The target is a putative signal transducing protein from uncultured Draconibacterium sp.

Target sequence: MNRLVKLVSFDSVMDIKFNLLKDMLDEAGIAYISNNENMRAVKPALSMMPSNLLIDVLVYEENLDEALTILKSID

Starting antibody Fv, numbered sequentially along each chain: VH: EVQLVESGGDLVKPGGSLKLSCAASGFTVSRYYMSWVRQTPDKRLEWVATITNPNGKTYYPDSVKGRFTISRDNAKNTLYLQMSSLKSEDSAMYYCAREDKTNLSSLDYWGQGTLVTVSA VL: DIVMTQSPSSLTVTAGEKVTMSCTSSQSLQDEEYGYIFLTWYQQKPGQPPKVLIYWASIRASGVPDRFTGSGSGTDFTLTISSVQAEDLAVYYCQNTFSQPYTFGGGTKLELK

Structure prediction before any mutation:
Amino acid sequence: MNRLVKLVSFDSVMDIKFNLLKDMLDEAGIAYISNNENMRAVKPALSMMPSNLLIDVLVYEENLDEALTILKSID
Amino acid sequence: EVQLVESGGDLVKPGGSLKLSCAASGFTVSRYYMSWVRQTPDKRLEWVATITNPNGKTYYPDSVKGRFTISRDNAKNTLYLQMSSLKSEDSAMYYCAREDKTNLSSLDYWGQGTLVTVSA
Amino acid sequence: DIVMTQSPSSLTVTAGEKVTMSCTSSQSLQDEEYGYIFLTWYQQKPGQPPKVLIYWASIRASGVPDRFTGSGSGTDFTLTISSVQAEDLAVYYCQNTFSQPYTFGGGTKLELK
Repeated sequence: MNRLVKLVSFDSVMDIKFNLLKDMLDEAGIAYISNNENMRAVKPALSMMPSNLLIDVLVYEENLDEALTILKSID
Repeated sequence: EVQLVESGGDLVKPGGSLKLSCAASGFTVSRYYMSWVRQTPDKRLEWVATITNPNGKTYYPDSVKGRFTISRDNAKNTLYLQMSSLKSEDSAMYYCAREDKTNLSSLDYWGQGTLVTVSA
Repeated sequence: DIVMTQSPSSLTVTAGEKVTMSCTSSQSLQDEEYGYIFLTWYQQKPGQPPKVLIYWASIRASGVPDRFTGSGSGTDFTLTISSVQAEDLAVYYCQNTFSQPYTFGGGTKLELK
């Protein structure tokens, strides 16, 4: 079953690691959604809640191991 | 411009085999989830295969599992569907399609399809 | 498998009328933790492949006119065309994109008088 799982959270869209991760996932062709970047348009109630303090990067479960390897390479 | 062009559809007998191709241009196939979807003569749509990136994991519904194999050739930017043990219910228009990686929910580009007919 | 049921199977309407069609799923298509709804609507015009209209139940794909509105949550979804135009002659499909197998509804055929 293909489900989204959380890879990592960030507290700012300006975080250099967040932007580098997106670039590296794109280069690897690993699909992701950035929860708080996208959800404000889809669910207005979420845009009004404090939960938008974190940016959750979600990937398909089958790509989690490769995505984690990429995430560790940024540290 | 993104384009997907299927080929290889044919008339085959039950139990036969066929390999479909999908030539892609305007994007790199290996950077997207790619799928085959078929439309039967009664116009029902059925998902039949997905190949993932980067590792090329493959997924199938039970109706075709063990008989169909999705694959890709990155050098040719081409997706394939190898079909074996074909049955009359496999008769359909076969589309290749690309998954939209910004929403993870839609197939944003489809080819025009290639027709497979399985008949005695 | 998640069963997708569309109704009605066909509609015949006059241009300018409002059209509503239904899609129901045998299981929720909503991710409980993050709230995404993995329901996609496609339009298939005669002689063409399907084209995405709506993703995440309610978000219009790029280039889709404002007259198309998707709504619903959980298991009950609706596609509405506020003022049907001649170019809307098509079959409309919903698809479960929540879990494999990624099943489609049987379609709603829209015809104009």

Every structure and every effect on binding described here is a computed prediction, not a measurement.

What happens when heavy-chain L104V is paired with light-chain F38Y? L104 rests against target Y32, I33 and Y60 and hydrogen-bonds to Y60 through its backbone, while F38 lies against target L4. The pair is predicted to be harmful, so the starting design stays. No reliable pose emerges. A branched valine or an added hydroxyl may fit this largely hydrophobic patch poorly, but the effects cannot be separated.

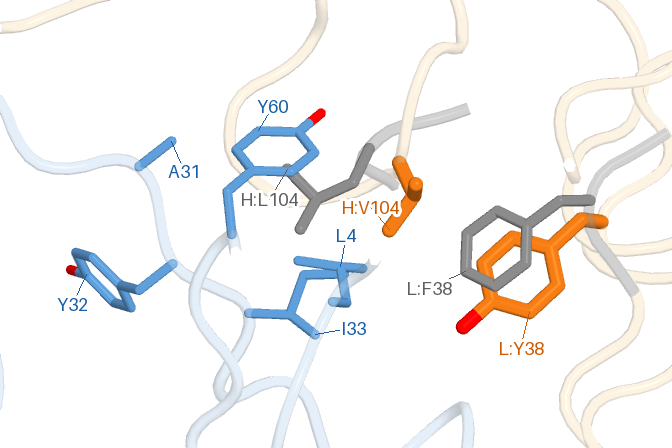
Heavy-chain L104V and light-chain F38Y near target L4, Y32, I33 and Y60, with old side chains gray, new ones orange and target residues blue. Dashes in these pictures mark polar contacts in a single prediction; the discussion ignores those that don't recur across predictions.

How does the starting design respond to heavy-chain R31T and K101N? R31 leans on target E27 and hydrogen-bonds to the backbone of D26 and E27, while K101 only grazes target A31 and Y32. The prediction is that these edits are harmful, and they are dropped. The binding pose is uncertain, but both remove a long, positive side chain, which plausibly matters on an acidic surface.

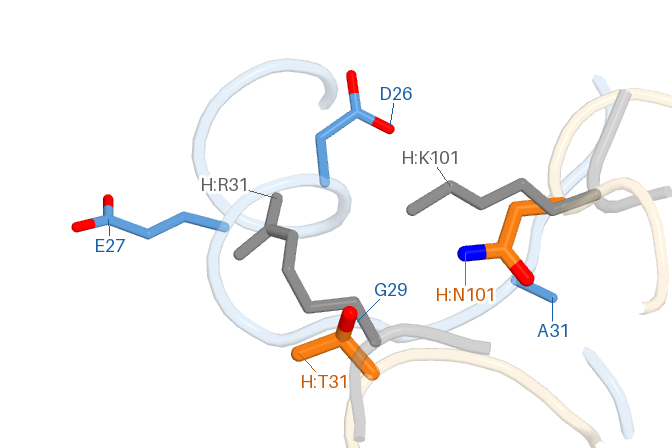
Heavy-chain R31T and K101N beside target D26, E27, G29 and A31.

What does heavy-chain T102I do on its own? The threonine brushes target I33 and N38. Isoleucine is predicted to be harmful and is not kept. With no dependable pose, contacts cannot explain why, though this spot may prefer a smaller or more polar residue.

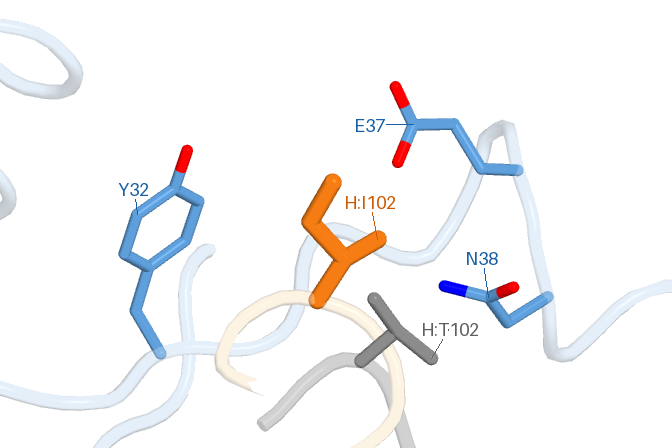
Heavy-chain T102I near target Y32, E37 and N38.

What follows from heavy-chain R31H, P54T and E99T together? R31 holds the target backbone at D26 and E27, P54 sits against target I30, and E99 hydrogen-bonds to target Y60. This variant is predicted to be harmful, leaving the starting design in place. Its pose is unresolved. Histidine lacks arginine's reach, threonine loosens a proline-stiffened loop, and the shorter residue at 99 may fall short of Y60; any of these could be responsible.

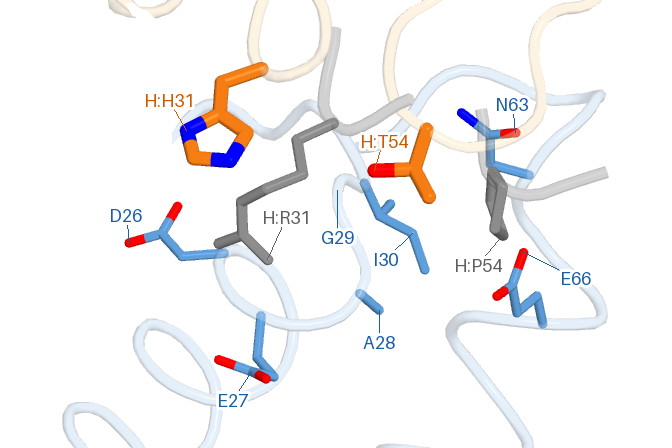
Heavy-chain R31H and P54T near target D26 to I30, N63 and E66.

How do heavy-chain S30T, K57R and N103P fare? K57 lies against target E62, and neither S30 nor N103 has a lasting contact. Together they are predicted to be helpful, and the variant becomes the best design so far. P103 nestles against target L4, A31, Y32, I33 and Y60, R57 adds a hydrogen bond to the E62 backbone, and T30 skims G29. Heavy-chain R31 trades its backbone hydrogen bonds for a salt bridge with target E27, and heavy-chain Y59 gains a hydrogen bond to E62. A rigid, nonpolar ring on a hydrophobic patch is an appealing explanation, though no edit is isolated here.

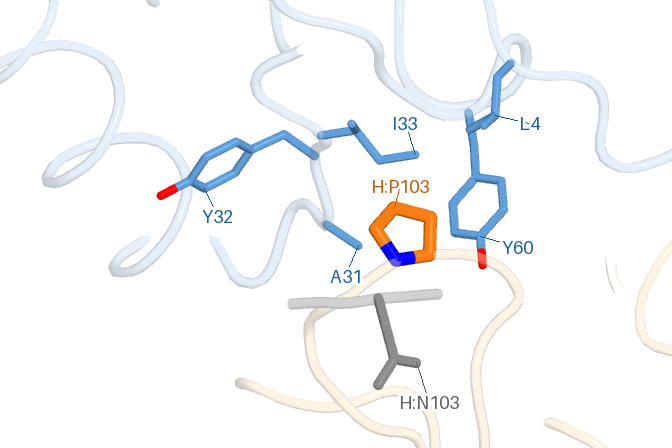
Heavy-chain N103P with target L4, A31, Y32, I33 and Y60, the old binder overlaid on the new pose.

What if heavy-chain P54R and P103R are added to this design? P54 touches target I30 and E66, and P103 covers the patch around target Y32, I33 and Y60. The two arginines are predicted to be harmful and are discarded. No trustworthy pose results. Losing the prolines may loosen the loops, and a long, charged residue at 103 seems ill suited to the hydrophobic patch.

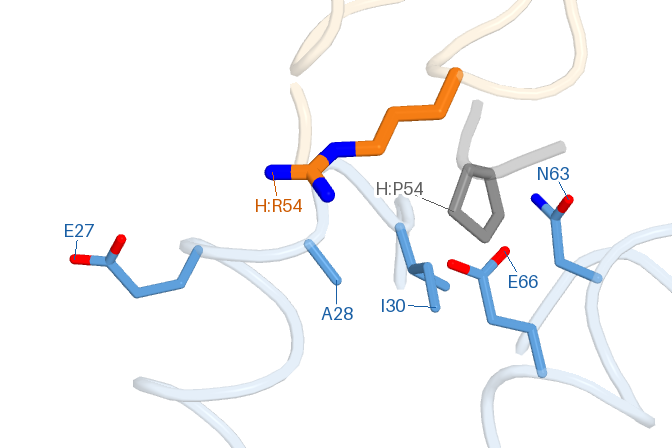
Heavy-chain P54R near target E27, A28, I30, N63 and E66.

What is the effect of heavy-chain R57T, P103W and L104I? R57 engages target E62, P103 occupies the hydrophobic patch, and L104 now lies against target L4 and Y60, with its backbone bonded to Y60. The combination is predicted to be harmful, so the best design so far stands. T57 makes no stable contact, and W103 moves over to target N38 and A41. I104 touches I33 and Y60 but loses the backbone bond. Tryptophan may be too large for proline's place, although the loss at E62 could also count.

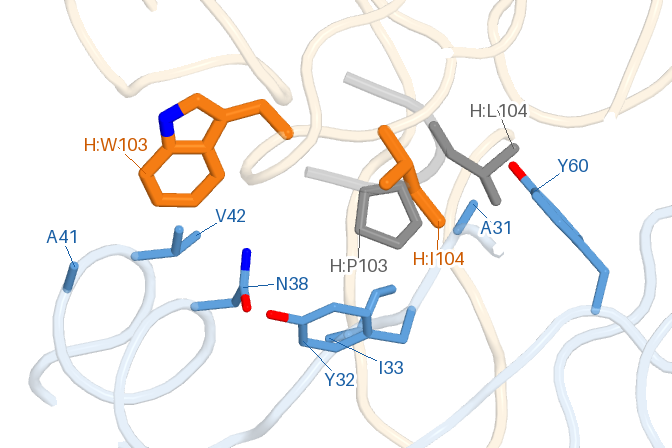
Heavy-chain L104I and P103W with target I33, N38, A41 and Y60, the old binder overlaid on the new pose.

Where do heavy-chain N55R, K101R and P103S lead? N55 hydrogen-bonds to target E66, K101 forms a salt bridge with target D26, and P103 sits on the hydrophobic patch. The predicted effect is harmful, and the variant is set aside. R55 makes a salt bridge with E66, and R101 keeps the one with D26 while reaching G29, but S103 has no persistent contact. Since the arginines both find partners, the lost proline packing is the likeliest cause.

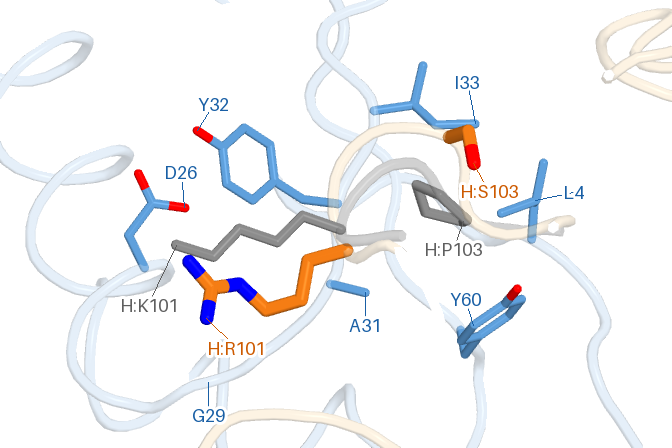
Heavy-chain K101R and P103S with target D26, G29, Y32, I33 and Y60.

What comes of heavy-chain L104S alone? The leucine contacts target L4 and Y60 and bonds to Y60 through its backbone. Serine is predicted to be helpful and joins the best design so far. S104 itself hardly meets Y60. However, heavy-chain S105 gains a hydrogen bond to target N2, and heavy-chain R31 and N53 recover their bonds to the target backbone at E27 and G29, while some packing at G29, I30 and E62 is lost. With P103 on the patch, a smaller neighbour may let the loops settle better.

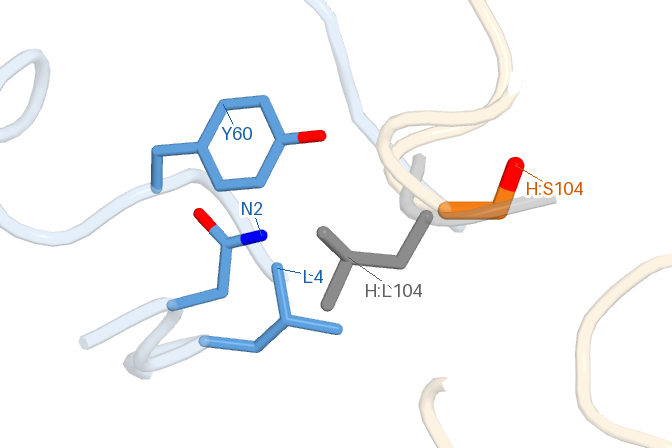
Heavy-chain L104S beside target N2, L4 and Y60.

How does this design take heavy-chain P103G? The proline lies against target L4, Y32, I33 and Y60. Glycine is predicted to be harmful, so proline stays. G103 hydrogen-bonds to Y60 through its backbone, but the ring's packing disappears, as does the backbone bond from heavy-chain S105 to Y60. This single edit supports a role for proline itself, probably through both nonpolar contact and loop stiffness.

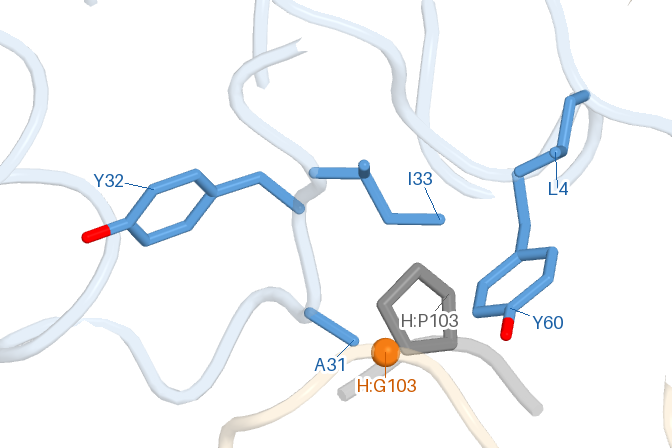
Heavy-chain P103G with target L4, A31, Y32, I33 and Y60.

What happens with heavy-chain K101R and light-chain Q100R? K101 now rests on target G29, and Q100 has no regular partner. The pair is predicted to be helpful, giving a new best design so far. Heavy-chain R101 extends across target G29 and A31, and light-chain R100 forms a salt bridge with target E62. Light-chain Y34 also gains a hydrogen bond to target D56, though contacts with N2 are lost. The added charge pairing is a plausible reason, but the edits share the credit.

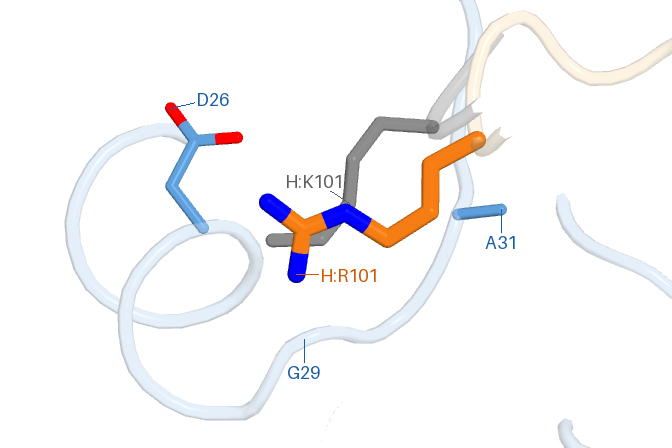
Heavy-chain K101R near target D26, G29 and A31.

What difference does light-chain S99D make? The serine is only just in touch with target N2. Aspartate is predicted to be harmless, with no clear gain, and is not carried forward. D99 lies against target M1, and light-chain Y34 picks up contact with target N35. A contact at the target's chain end, which is often mobile, may add little.

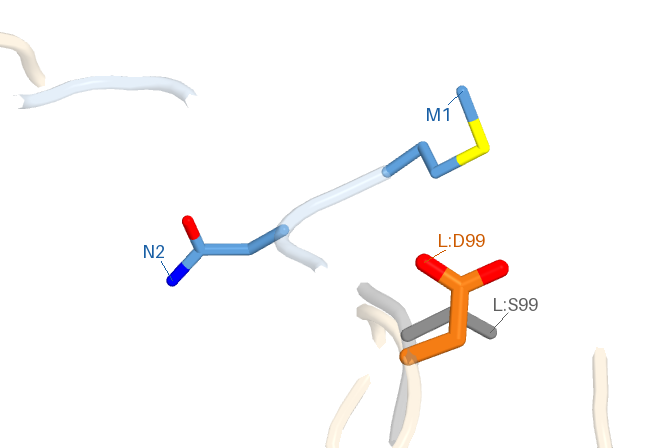
Light-chain S99D beside target M1 and N2.

What about heavy-chain N53G? The asparagine hydrogen-bonds to the backbone of target G29. This edit is predicted to be very harmful and is rejected. G53 has no lasting contact, heavy-chain R31 loses its bonds to the target backbone at D26 and E27, and heavy-chain Y33 stops packing against target E62. Heavy-chain R101 gains contacts with D26, apparently without making up the loss. N53 seems to anchor this part of the interface, and nothing here replaces its hold.

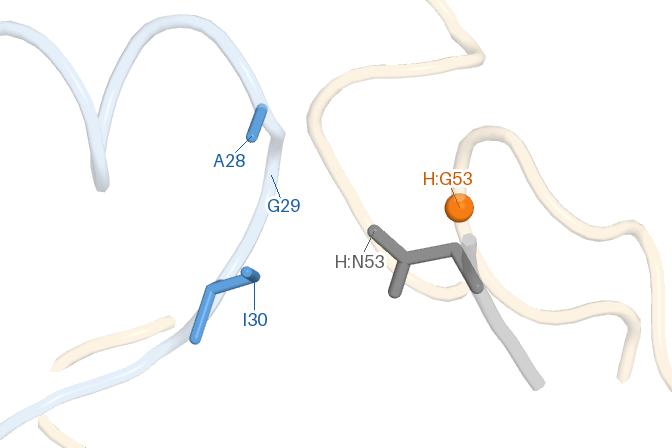
Heavy-chain N53G near target A28, G29 and I30.

How does heavy-chain N53G behave alongside heavy-chain P54R and light-chain S99D? In the best design so far, N53 bonds to target G29, P54 touches target E66, and S99 grazes target N2. This set is predicted to be harmless, about level with that design, and is not adopted. G53 skims A28 and G29, while R54 lies against target A28 and forms a backbone-to-backbone hydrogen bond with it. D99 bonds to the M1 backbone, and heavy-chain R101 forms a salt bridge with D26. The R31 backbone bonds are again lost. Since S99D alone changes little, R54 probably compensates by gripping the same target loop, perhaps helped by glycine's flexibility.

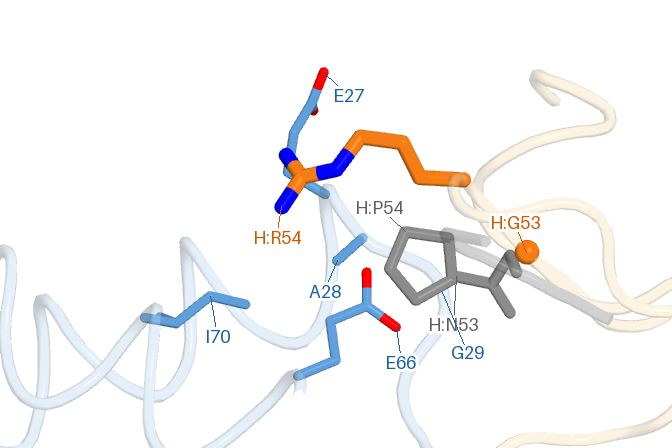
Heavy-chain P54R and N53G with target E27, A28, G29 and E66, the old binder overlaid on the new pose.

What does heavy-chain S105G change? The serine hydrogen-bonds to target Y60 through both its backbone and its side chain. The prediction is a harmless edit with no real advantage, so serine is retained. G105 only brushes Y60, and heavy-chain P103 shifts contact from target L4 to A31. The contacts do not explain why losing these bonds costs so little.

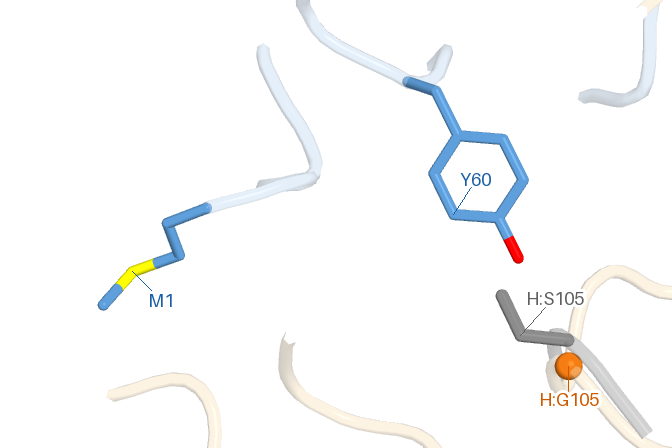
Heavy-chain S105G near target M1 and Y60.

What results from heavy-chain Y33L? The tyrosine lies against target E62 and hydrogen-bonds to E62 and N63. Leucine is predicted to be strongly harmful and is not kept. L33 makes only glancing contact with target G29, and heavy-chain R31 and N53 lose their bonds to the target backbone. Lacking tyrosine's length and hydroxyl, leucine cannot make the same polar contacts, which likely unsettles its neighbours too.

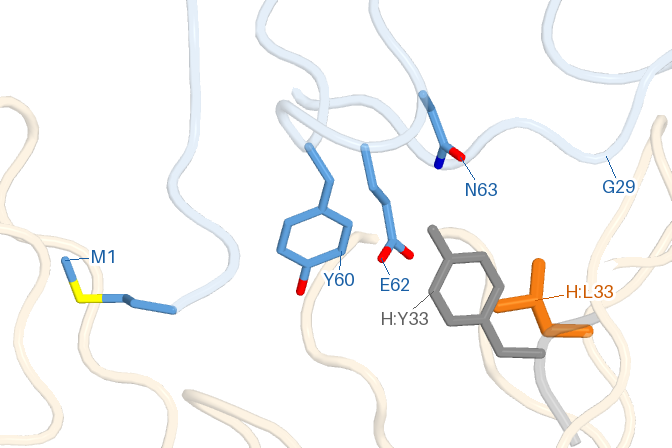
Heavy-chain Y33L with target G29, Y60, E62 and N63.

The best design overall carries heavy-chain S30T, K57R, K101R, N103P and L104S, plus light-chain Q100R. It is predicted to bind far better than the starting design, with moderate confidence in the modelled interface.

Final sequence: VH: EVQLVESGGDLVKPGGSLKLSCAASGFTVTRYYMSWVRQTPDKRLEWVATITNPNGRTYYPDSVKGRFTISRDNAKNTLYLQMSSLKSEDSAMYYCAREDRTPSSSLDYWGQGTLVTVSA VL: DIVMTQSPSSLTVTAGEKVTMSCTSSQSLQDEEYGYIFLTWYQQKPGQPPKVLIYWASIRASGVPDRFTGSGSGTDFTLTISSVQAEDLAVYYCQNTFSRPYTFGGGTKLELK

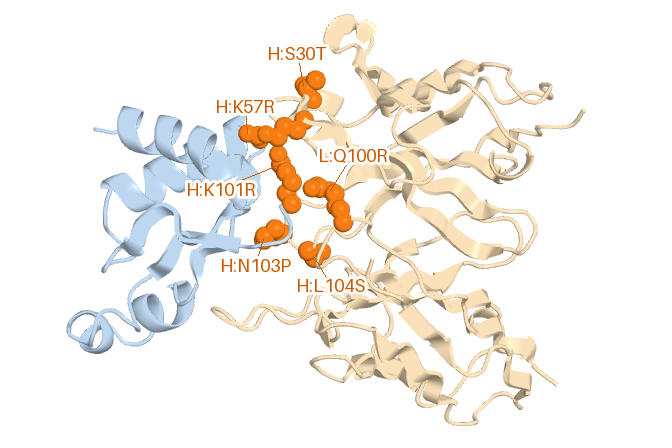
The final complex, with the target pale blue, the binder pale orange and side chains that differ from the start shown as orange spheres.

The predictions favor a binder that covers the target's hydrophobic patch at L4, Y32, I33 and Y60 with a compact, rigid residue, proline at heavy-chain 103, followed by a small serine at 104. Light-chain Y36, F38 and W56 extend that cover, and Y34 meets target D56 and L58, though none of these is tested alone.

Around the acidic helix bearing target E62, N63 and E66, they favor hydrogen-bonding and positive side chains. Tyrosine at heavy-chain 33 has the clearest support, accompanied by heavy-chain N55, R57 and Y59 and light-chain R100. The target backbone from D26 to G29 also needs a partner, supplied by heavy-chain R31 and N53, with R101 alongside.

On these predictions, avoid leucine at heavy-chain 33, isoleucine at 102, glycine at 103, and removing N53 without another hold on that target loop. Arginine, tryptophan and serine at 103, and shorter residues at 31, also look unfavorable, though they appear only in combinations. Light-chain 99 and heavy-chain 105 tolerate the edits tried, with little predicted effect on binding.